Nanobody swaps against a YhcH/YjgK/YiaL family protein

The target is a YhcH/YjgK/YiaL family protein from an unclassified Coraliomargarita.

Target sequence: MLYGKLDTPSTYLPLLGHPIWEEALNALRQLDAGSPLGVQELRGKDMFINVHTYDTLIESDCRFEGHRDMIDVQYIIQGGEYVDWMLKSELLQDGSYQEATDFQYYKTPTRRLSTRVHLRAGYFAIFFPEDGHRPQLSDGVAPSVYKAVVKINRALLD

Starting nanobody, numbered sequentially along the chain: QVQLQESGGGLVQAGGSLRLSCAASGSIKGNNAMGWYRQAPGKQRELVAAITLSDSAIYANSVKGRFTISRDNAANTVYLQMNSLKPEDTAVYYCNVYILIRSDLSESYWGQGTQVTVSS

Backbone model:
Amino acid sequence: MLYGKLDTPSTYLPLLGHPIWEEALNALRQLDAGSPLGVQELRGKDMFINVHTYDTLIESDCRFEGHRDMIDVQYIIQGGEYVDWMLKSELLQDGSYQEATDFQYYKTPTRRLSTRVHLRAGYFAIFFPEDGHRPQLSDGVAPSVYKAVVKINRALLD
Amino acid sequence: QVQLQESGGGLVQAGGSLRLSCAASGSIKGNNAMGWYRQAPGKQRELVAAITLSDSAIYANSVKGRFTISRDNAANTVYLQMNSLKPEDTAVYYCNVYILIRSDLSESYWGQGTQVTVSS
């Protein structure tokens, strides 16, 4: 998991100069709160950006999720949320893997061993396939989030 | 699949009014938002107004106090009352339906657009 601020390149130096990461970061720089909701392909199914929105929830309504093939670059355009992070290997699967959307839910841990990050306007987190994450948590301030997620097939980086 | 039909656009003089409507057909399941975007020549499509997932109205700063969005949930129809129109409001206006399926999955549907032209 990587946590950075888009206007502060020193927070993500290892990504700079890589064509895939530069394309993702440049796509995010074009967005604002008026940007249209929906999916835009950057490299077909292997790389796309989804601009979407949701209301934040109380912790008991939030679920851990993970992906097998895709890397998430989760960027906040407006509002804010907490996102909990935990290694996927430390989570128990909750139901079946959803292959069509590359998606797996995980059971809520009985003890809290997760790390919490605060995503707010201009901040992003990168979740790799080993990263379990629980988004959508209320930060007590923002009732909703306007966000972009760049999905990157891990094969593009191999 | 959701299909959207906008109506109510046209030519109007500055200071005039128009009312746009957008009827959604097909299945709208779960949490959804409906709204209006616009695109002027040479510009990017931008938000005008929306009824959010929590049924709150939001507006672009450029239209606050002049435009009013409303929604008929039973008819799956959203309306935009546009008052005190300015030449700067000239654009193609697009209806949008946004459906949140889960935290990482959503669908976004667009109408074909309706032209609004405000003459000085």
């Amino acid at each position: 998991m990587l946590y950075g601020k888009l206007d502060t390149p020193s927070t993500y130096l290892p990504l700079l100069g890589h064509p895939i990461w530069e394309e993702a970061l440049n796509a995010l720089r074009q967005l604002d709160a008026g940007s249209p909701l929906g999916v835009q392909e950057l490299r077909g199914k292997d790389m796309f950006i989804n601009v979407h929105t949701y209301d934040t929830l109380i912790e008991s309504d939030c679920r851990f999720e993970g992906h097998r093939d895709m890397i998430d670059v989760q960027y906040i355009i407006q509002g804010g949320e907490y996102v909990d992070w935990m290694l996927k290997s430390e989570l128990l699967q909750d139901g079946s893997y959803q292959e069509a959307t590359d998606f797996q839910y995980y059971k809520t841990p009985t003890r809290r061993l997760s790390t919490r990050v605060h995503l707010r306007a201009g901040y992003f987190a990168i979740f790799f396939p080993e990263d379990g994450h629980r988004p959508q948590l209320s930060d007590g301030v923002a009732p909703s989030v306007y966000k972009a997620v760049v999905k990157i097939n891990r094969a593009l980086l191999d | 699949q959701v299909q959207l039909q906008e109506s109510g656009g046209g030519l109007v003089q500055a200071g005039g009014s128009l009312r746009l409507s957008c009827a959604a057909s097909g299945s709208i399941k779960g949490n959804n938002a409906m709204g209006w975007y616009r695109q002027a020549p040479g510009k990017q499509r931008e938000l005008v107004a929306a009824i959010t997932l929590s049924d709150s109205a939001i507006y672009a700063n450029s239209v606050k106090g002049r435009f009013t969005i409303s929604r008929d949930n039973a008819a799956n129809t959203v309306y935009l009352q546009m008052n005190s129109l300015k030449p700067e409001d000239t654009a193609v206006y697009y209806c949008n339906v946004y459906i949140l399926i889960r935290s990482d999955l959503s669908e976004s549907y667009w109408g074909q657009g309706t032209q609004v032209t405000v003459s000085s």

Every complex here is a computed model, and every binding outcome is a prediction drawn from it rather than a measurement.

1. The L53V candidate, a swap in CDR2, is compared with the starting sequence, and its predicted binding is far worse. Binder Leu53 rests against target Thr53 and Tyr54, whereas valine only grazes target Tyr54 and Asp55. Valine is shorter and branches close to the backbone, so it probably cannot reach the surface that leucine covers. The start remains the parent sequence.

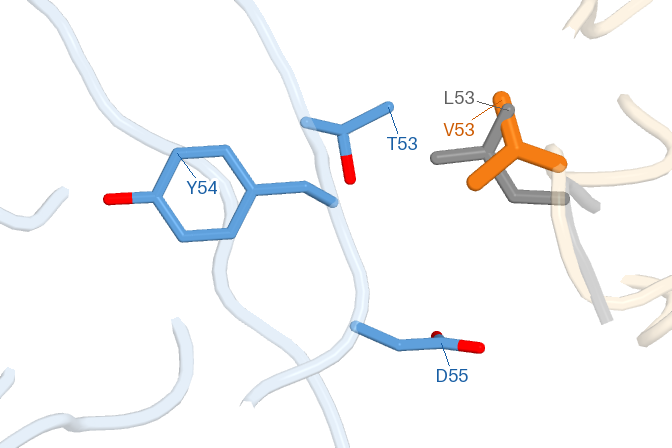
L53V beside target Thr53, Tyr54 and Asp55, with the old side chain in gray, the new one in orange and target residues in blue. In every panel, a dashed line is a polar contact in that particular model; a bond that most other predictions lack is treated as absent in the text.

2. In the model, L53F renders the binder far less sticky toward the target. Leucine's fit against target Thr53 and Tyr54 gives way to a complex in which the phenylalanine cannot be placed reliably. Since a smaller and a larger hydrophobic side chain both fail, the starting arrangement seems to depend on leucine's shape. The swap is dropped.

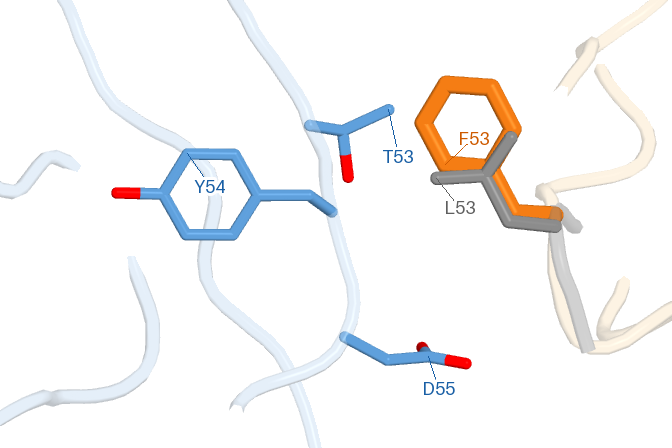
L53F with target Thr53, Tyr54 and Asp55.

3. Together, the CDR3 swaps L100A, S106D and S108W leave a far weaker predicted binder. In the parent sequence, Leu100 lies against target Tyr54, Ser106 brushes target Asn50 and His52, and Ser108 hydrogen-bonds to the backbone of target Leu37. None of the replacements has a dependable modelled position. Lost packing, added charge and added bulk are all possible causes, and all three swaps are discarded.

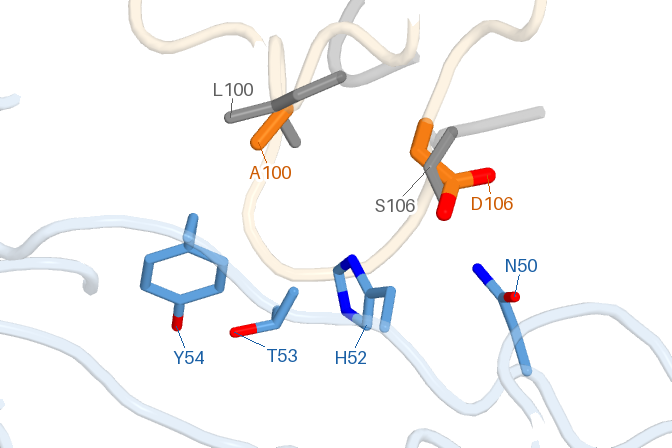
S106D and L100A near target Asn50, His52, Thr53 and Tyr54.

4. Once R102L is introduced in CDR3, the predicted interaction weakens sharply. Binder Arg102 hydrogen-bonds to target Gln98 and Thr101 and leans on target Phe103. A leucine side chain cannot make those bonds, and the model finds no secure placement for it. The starting arrangement may rely on this polar anchor, and arginine stays.

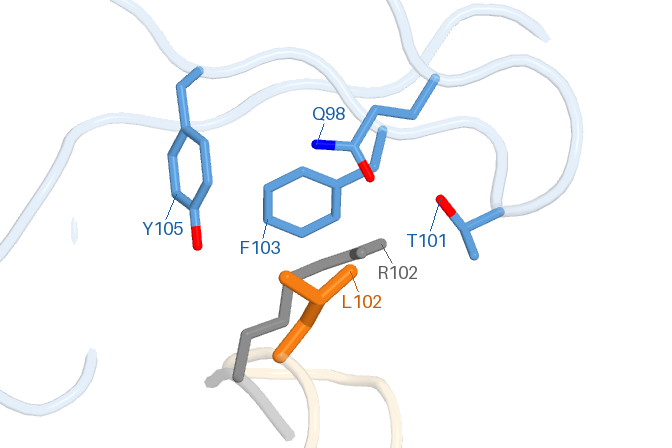
R102L among target Gln98, Thr101, Phe103 and Tyr105.

5. The candidate with S54T in CDR2 and D104E in CDR3 is set against the parent sequence, and its computed binding is far worse. Binder Ser54 only skims target Asp55, while binder Asp104 sits against target Phe103, close to the like charge of target Glu65. A longer acid might aggravate that repulsion, but the new residues are too uncertainly placed to tell, and neither swap is tested alone. Neither is kept.

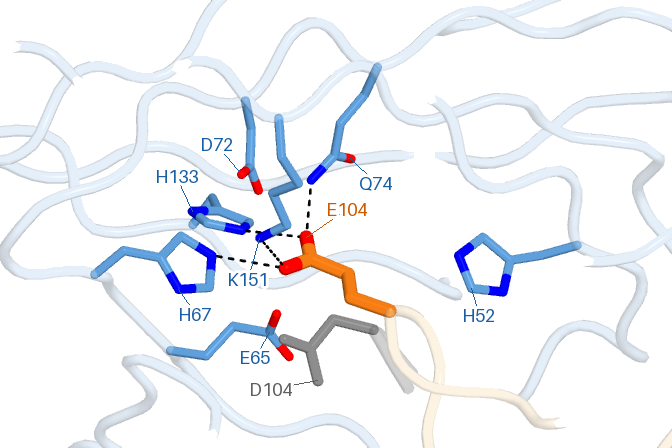
D104E with nearby target residues including His52, Glu65, His67 and Lys151.

6. As modelled, Y98G in CDR3 makes the binder far stickier toward the target. Binder Tyr98 contacts target Leu37, His52 and Thr53 and hydrogen-bonds to the backbone of the last. Glycine holds no lasting contact, and the nanobody shifts on the target. Its CDR1 residue Asn31 now meets target Tyr54 and Asp55 and bonds to the Asp55 backbone. Meanwhile, binder Leu53 leaves target Tyr54, binder Leu105 leaves target Thr101, and binder Ser108 loses its bond to target Leu37. The benefit plausibly comes from the new seating that removal of the ring permits in this sequence. This candidate becomes the parent sequence.

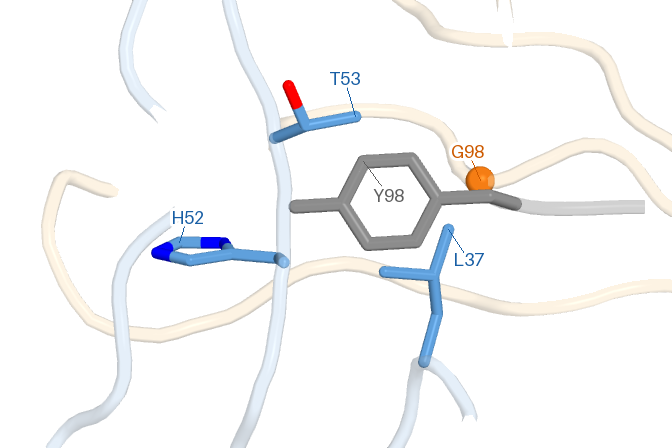
Y98G beside target Leu37, His52 and Thr53.

7. R102L and L105T, both in CDR3, leave an about equally good predicted binder. Binder Leu102 gives up arginine's hydrogen bond to target Thr101, but nestles against that residue and target Phe103 and Tyr105. Binder position 105 stays at the fringe of target Asn50 and His52. The contrast with candidate 4 suggests that hydrophobic contact can stand in for arginine in the shifted arrangement, although L105T may also contribute. The parent sequence is unchanged.

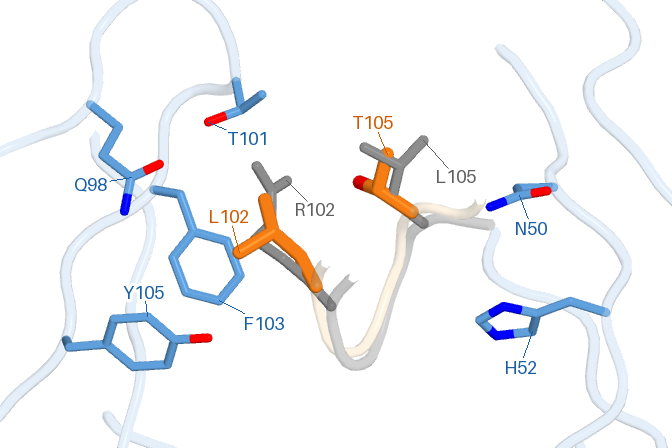
R102L and L105T with target Asn50, His52, Gln98, Thr101, Phe103 and Tyr105.

8. With N31Y in CDR1 and R102T in CDR3 introduced, the modelled interaction weakens greatly. In the parent sequence, Asn31 engages target Tyr54 and Asp55, and Arg102 engages target Thr101 and Phe103. Neither replacement settles into a trustworthy position. Tyrosine may be too large for the first site or threonine too short for the second, but the effects cannot be separated. Both are dropped.

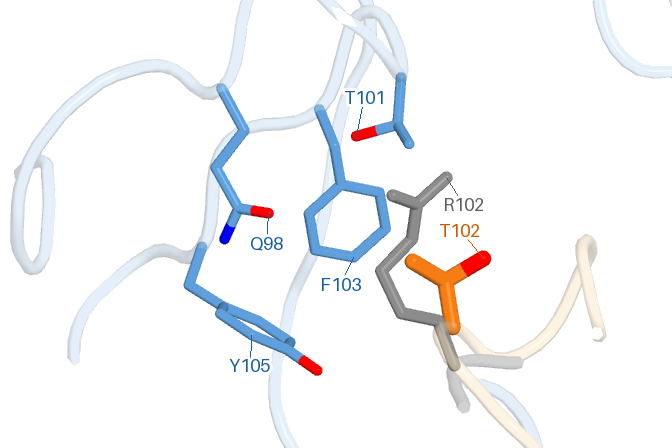
R102T among target Gln98, Thr101, Phe103 and Tyr105.

9. The CDR2 swap I58Y is weighed against the parent sequence, and predicted binding is about the same. Binder Ile58 touches target Tyr146. Tyrosine keeps that contact, reaches target Gln78 and hydrogen-bonds to target Ser144. Elsewhere, the binder's framework Tyr37 loses contact with target Leu37, which may offset the additions. The parent sequence stands.

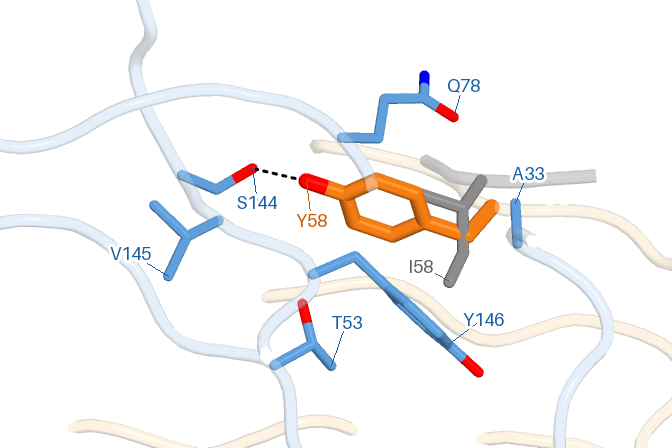
I58Y with target residues including Gln78, Ser144 and Tyr146.

10. In the prediction, T52R in CDR2 and L105N in CDR3 render the binder less sticky. Binder Thr52 lies against target Tyr54 and Asp55 and hydrogen-bonds to the latter, whereas arginine bonds to target Thr53 and Ser144. Binder Asn105 gains a bond to target Asn50, and binder Arg102 loses its bond to target Thr101. The new bonds apparently do not repay those given up, and the pair is rejected.

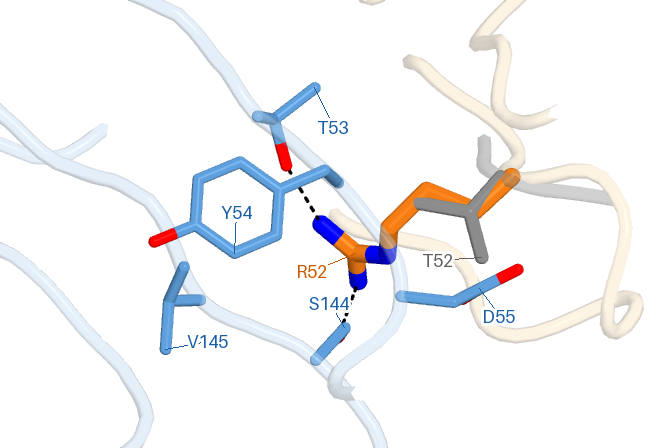
T52R near target Thr53, Tyr54, Asp55, Ser144 and Val145.

11. L53R leaves the nanobody about as good a binder by computation. Leucine and arginine alike make only glancing contact with target Asp55, and no salt bridge appears despite the opposite charges. Binder position 53, so sensitive at the start, seems to have become peripheral since the shift. Leucine is retained.

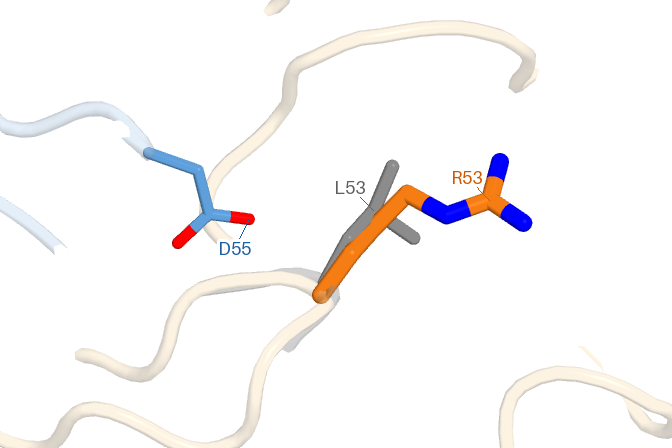
L53R beside target Asp55.

12. Once I58Y and the CDR3 swap S108Q go in together, the predicted interaction strengthens. Binder Tyr58 lies against target Gln78 and Tyr146, with hydrogen bonds to target Ser144 and the backbone of Ser144 and Val145. Binder Gln108 lightly reaches target Leu37, Gly38, Val51 and His52, where serine has no persistent contact. The binder's framework Leu47 also meets target Tyr146, while its Arg102 loses the bond to target Thr101. Because I58Y alone is neutral on the same parent sequence, Gln108 appears to make the difference, alone or with Tyr58, though its faint contacts do not explain how. Both swaps are carried forward.

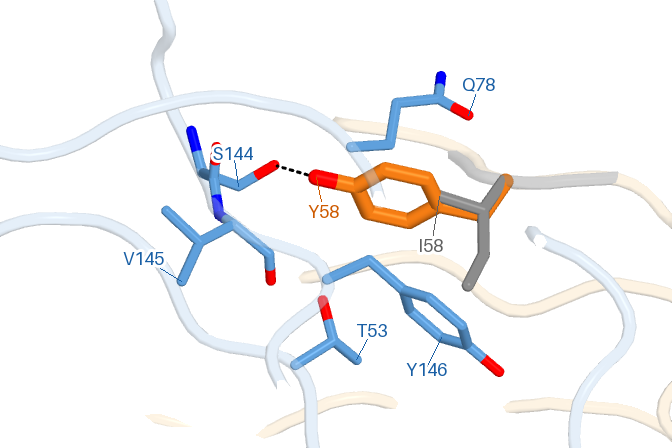
I58Y with target Thr53, Gln78, Ser144, Val145 and Tyr146.

13. The candidate carrying L53R, S54R and L105T is compared with the new parent sequence, and its predicted binding is roughly equivalent. Binder Ser54 hydrogen-bonds to target Asp55 through both backbone and side chain. Arginine there keeps the backbone bond, forms a salt bridge with that aspartate and bonds to the backbone of target Thr56. Binder positions 53 and 105 remain marginal. The salt bridge may do little more than pay for stripping water from the charges, and none of the swaps is adopted.

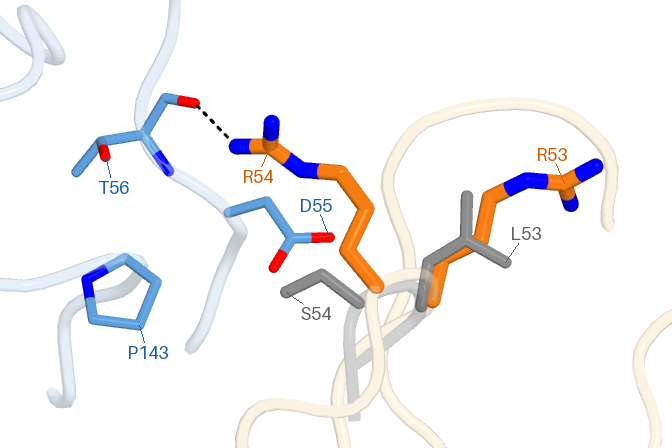
S54R and L53R near target Asp55, Thr56 and Pro143.

14. In the model, K29Y in CDR1 with G98Y and S106A in CDR3 makes the binder stickier. The restored binder Tyr98 rests on target Leu37 and now hydrogen-bonds to target His52, in place of its original bond to the target Thr53 backbone. Binder Ala106 gives up serine's bonds to that same histidine, and binder position 29 has no stable contact before or after. Binder Arg102 regains bonds to target Gln98 and Thr101 and meets target Tyr105. One reading is that alanine frees the histidine for the tyrosine, so that the ring suits this altered setting, but no swap is isolated. All three enter the parent sequence.

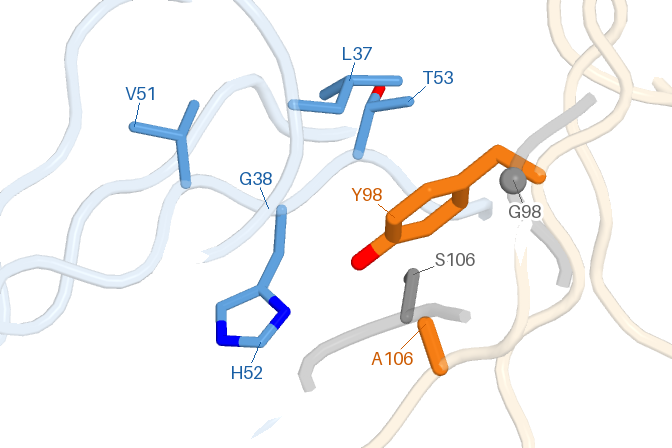
G98Y and S106A with target Leu37, Gly38, Val51, His52 and Thr53.

15. L53R, Y98F and Q108D leave a weaker predicted binder. Binder Phe98 touches target Leu37 and His52 but lacks the hydroxyl that bonds to the histidine. Binder Gln108, which by now bonds to the backbone of target Leu37, becomes a shorter aspartate with no sustained contact, and binder Leu47 parts from target Tyr146. Since L53R is neutral in candidate 11, the lost hydrogen bonds are the likelier causes. The candidate is set aside.

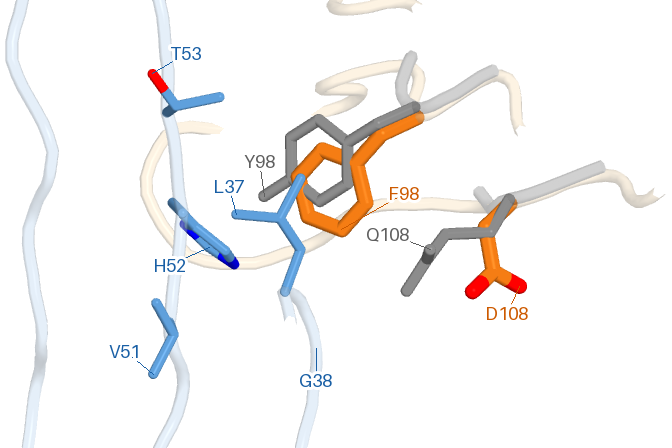
Y98F and Q108D near target Leu37, Gly38, Val51, His52 and Thr53.

16. After Y58F is introduced, the computed interaction persists essentially unaltered. Binder Phe58 loses tyrosine's hydrogen bond to target Ser144, but still contacts target Ala33, Gln78 and Tyr146 and also lies against target Ser144 and Val145. Binder Thr52 and Ser54 pick up bonds to target Ser144. The hydroxyl thus looks dispensable, perhaps because neighbours take over its role. The parent sequence keeps tyrosine.

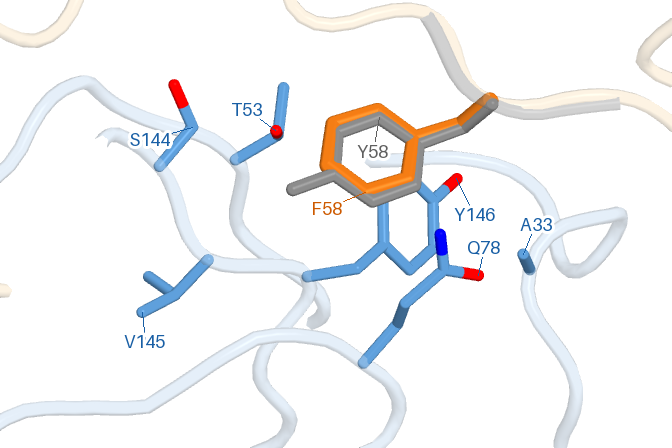
Y58F among target residues including Ala33, Gln78, Ser144, Val145 and Tyr146.

17. The candidate combining S56E in CDR2 with Y98T and D104W is set against the parent sequence, and its expected binding is far worse. Binder Glu56 touches target Pro143 and Ser144 but loses serine's hydrogen bond to the latter. Binder Thr98 hardly reaches target Leu37 and makes no bond to target His52. Binder Trp104 keeps the backbone bond to target Asn50 and spreads over target His67, Phe103, Val149 and Lys151. Binder Leu47 loses target Tyr146, and binder Arg102 its bond to target Thr101. Broader packing seems not to compensate for these losses, though no single swap can be blamed. All are dropped.

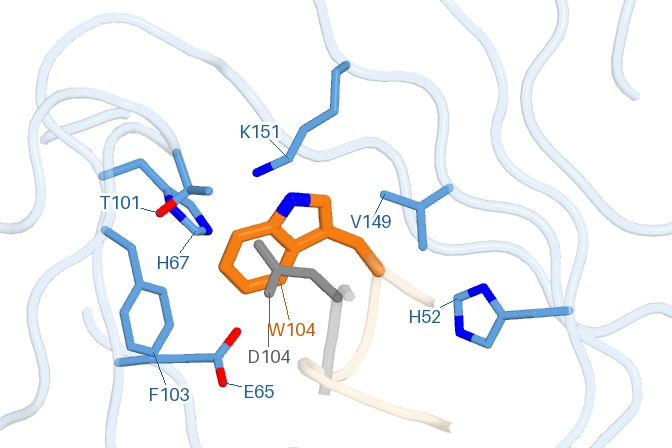
D104W with target residues including Glu65, His67, Phe103, Val149 and Lys151.

18. As modelled, T52R alone renders the binder less sticky toward the target. Threonine's hydrogen bond to target Asp55 is exchanged for arginine's bonds to target Thr53, Ser144 and the Val145 backbone. Binder Tyr58 loses its own bond to target Ser144 and gains one to the backbone of target Ala33. As in candidate 10, the long side chain abandons target Asp55, which suggests that the short polar contact suits this site better. Threonine stays.

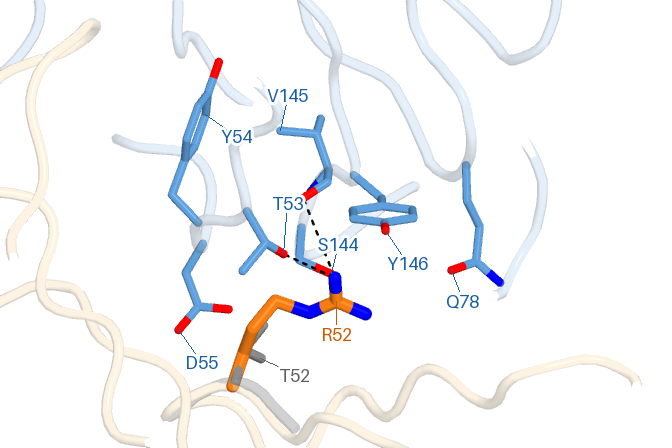
T52R with target residues including Thr53, Tyr54, Asp55, Ser144 and Val145.

The best design overall is candidate 14, which differs from the start by K29Y, I58Y, S106A and S108Q, position 98 having returned to tyrosine. Its predicted binding is far better than that of the start, and its interface is modelled with confidence.

Final sequence: QVQLQESGGGLVQAGGSLRLSCAASGSIYGNNAMGWYRQAPGKQRELVAAITLSDSAYYANSVKGRFTISRDNAANTVYLQMNSLKPEDTAVYYCNVYILIRSDLAEQYWGQGTQVTVSS

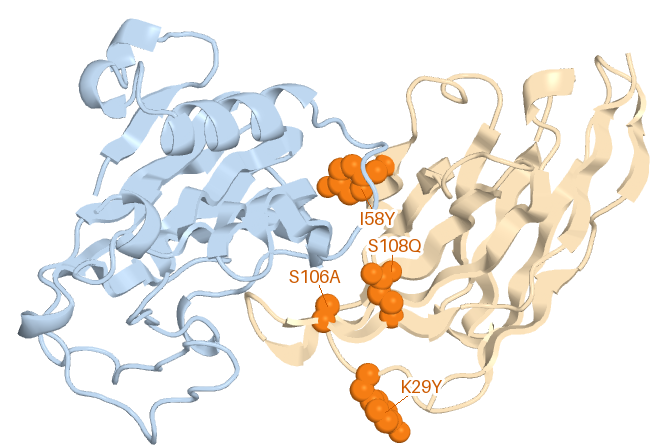
The whole final complex, with the target in pale blue, the binder in pale orange and the side chains that differ from the start as orange spheres.

Around target Tyr54 and Asp55, the predictions favor compact polar residues: binder Asn31, Thr52 and Ser54 all hydrogen-bond to the aspartate, while binder Leu100 covers the tyrosine. Near target Ser144 and Tyr146, they favor a hydrogen-bonding serine at binder position 56 and accept either tyrosine or phenylalanine at 58. The target loop from Gly34 to Leu37 is met by the binder's framework Tyr37 and Leu47 and by Gln108, which is long enough to bond to its backbone.

Elsewhere in CDR3, the favored design has Tyr98 spanning target Leu37 and His52, with alanine at binder position 106, although the ring's value depends on the surrounding sequence. Binder Arg102 supplies hydrogen bonds to target Gln98 and Thr101 and a long flank for target Phe103 and Tyr105. Binder Ser103 bonds to target Glu65, and the backbone of binder Asp104 to target Asn50.

The predictions disfavor arginine at binder position 52 and, in the starting arrangement, valine or phenylalanine at 53 and leucine at 102. They also disfavor combinations that remove several established hydrogen bonds at once. Extra positive charge near target Asp55 brings no predicted gain, and a larger side chain that touches more of the target is not reliably an improvement.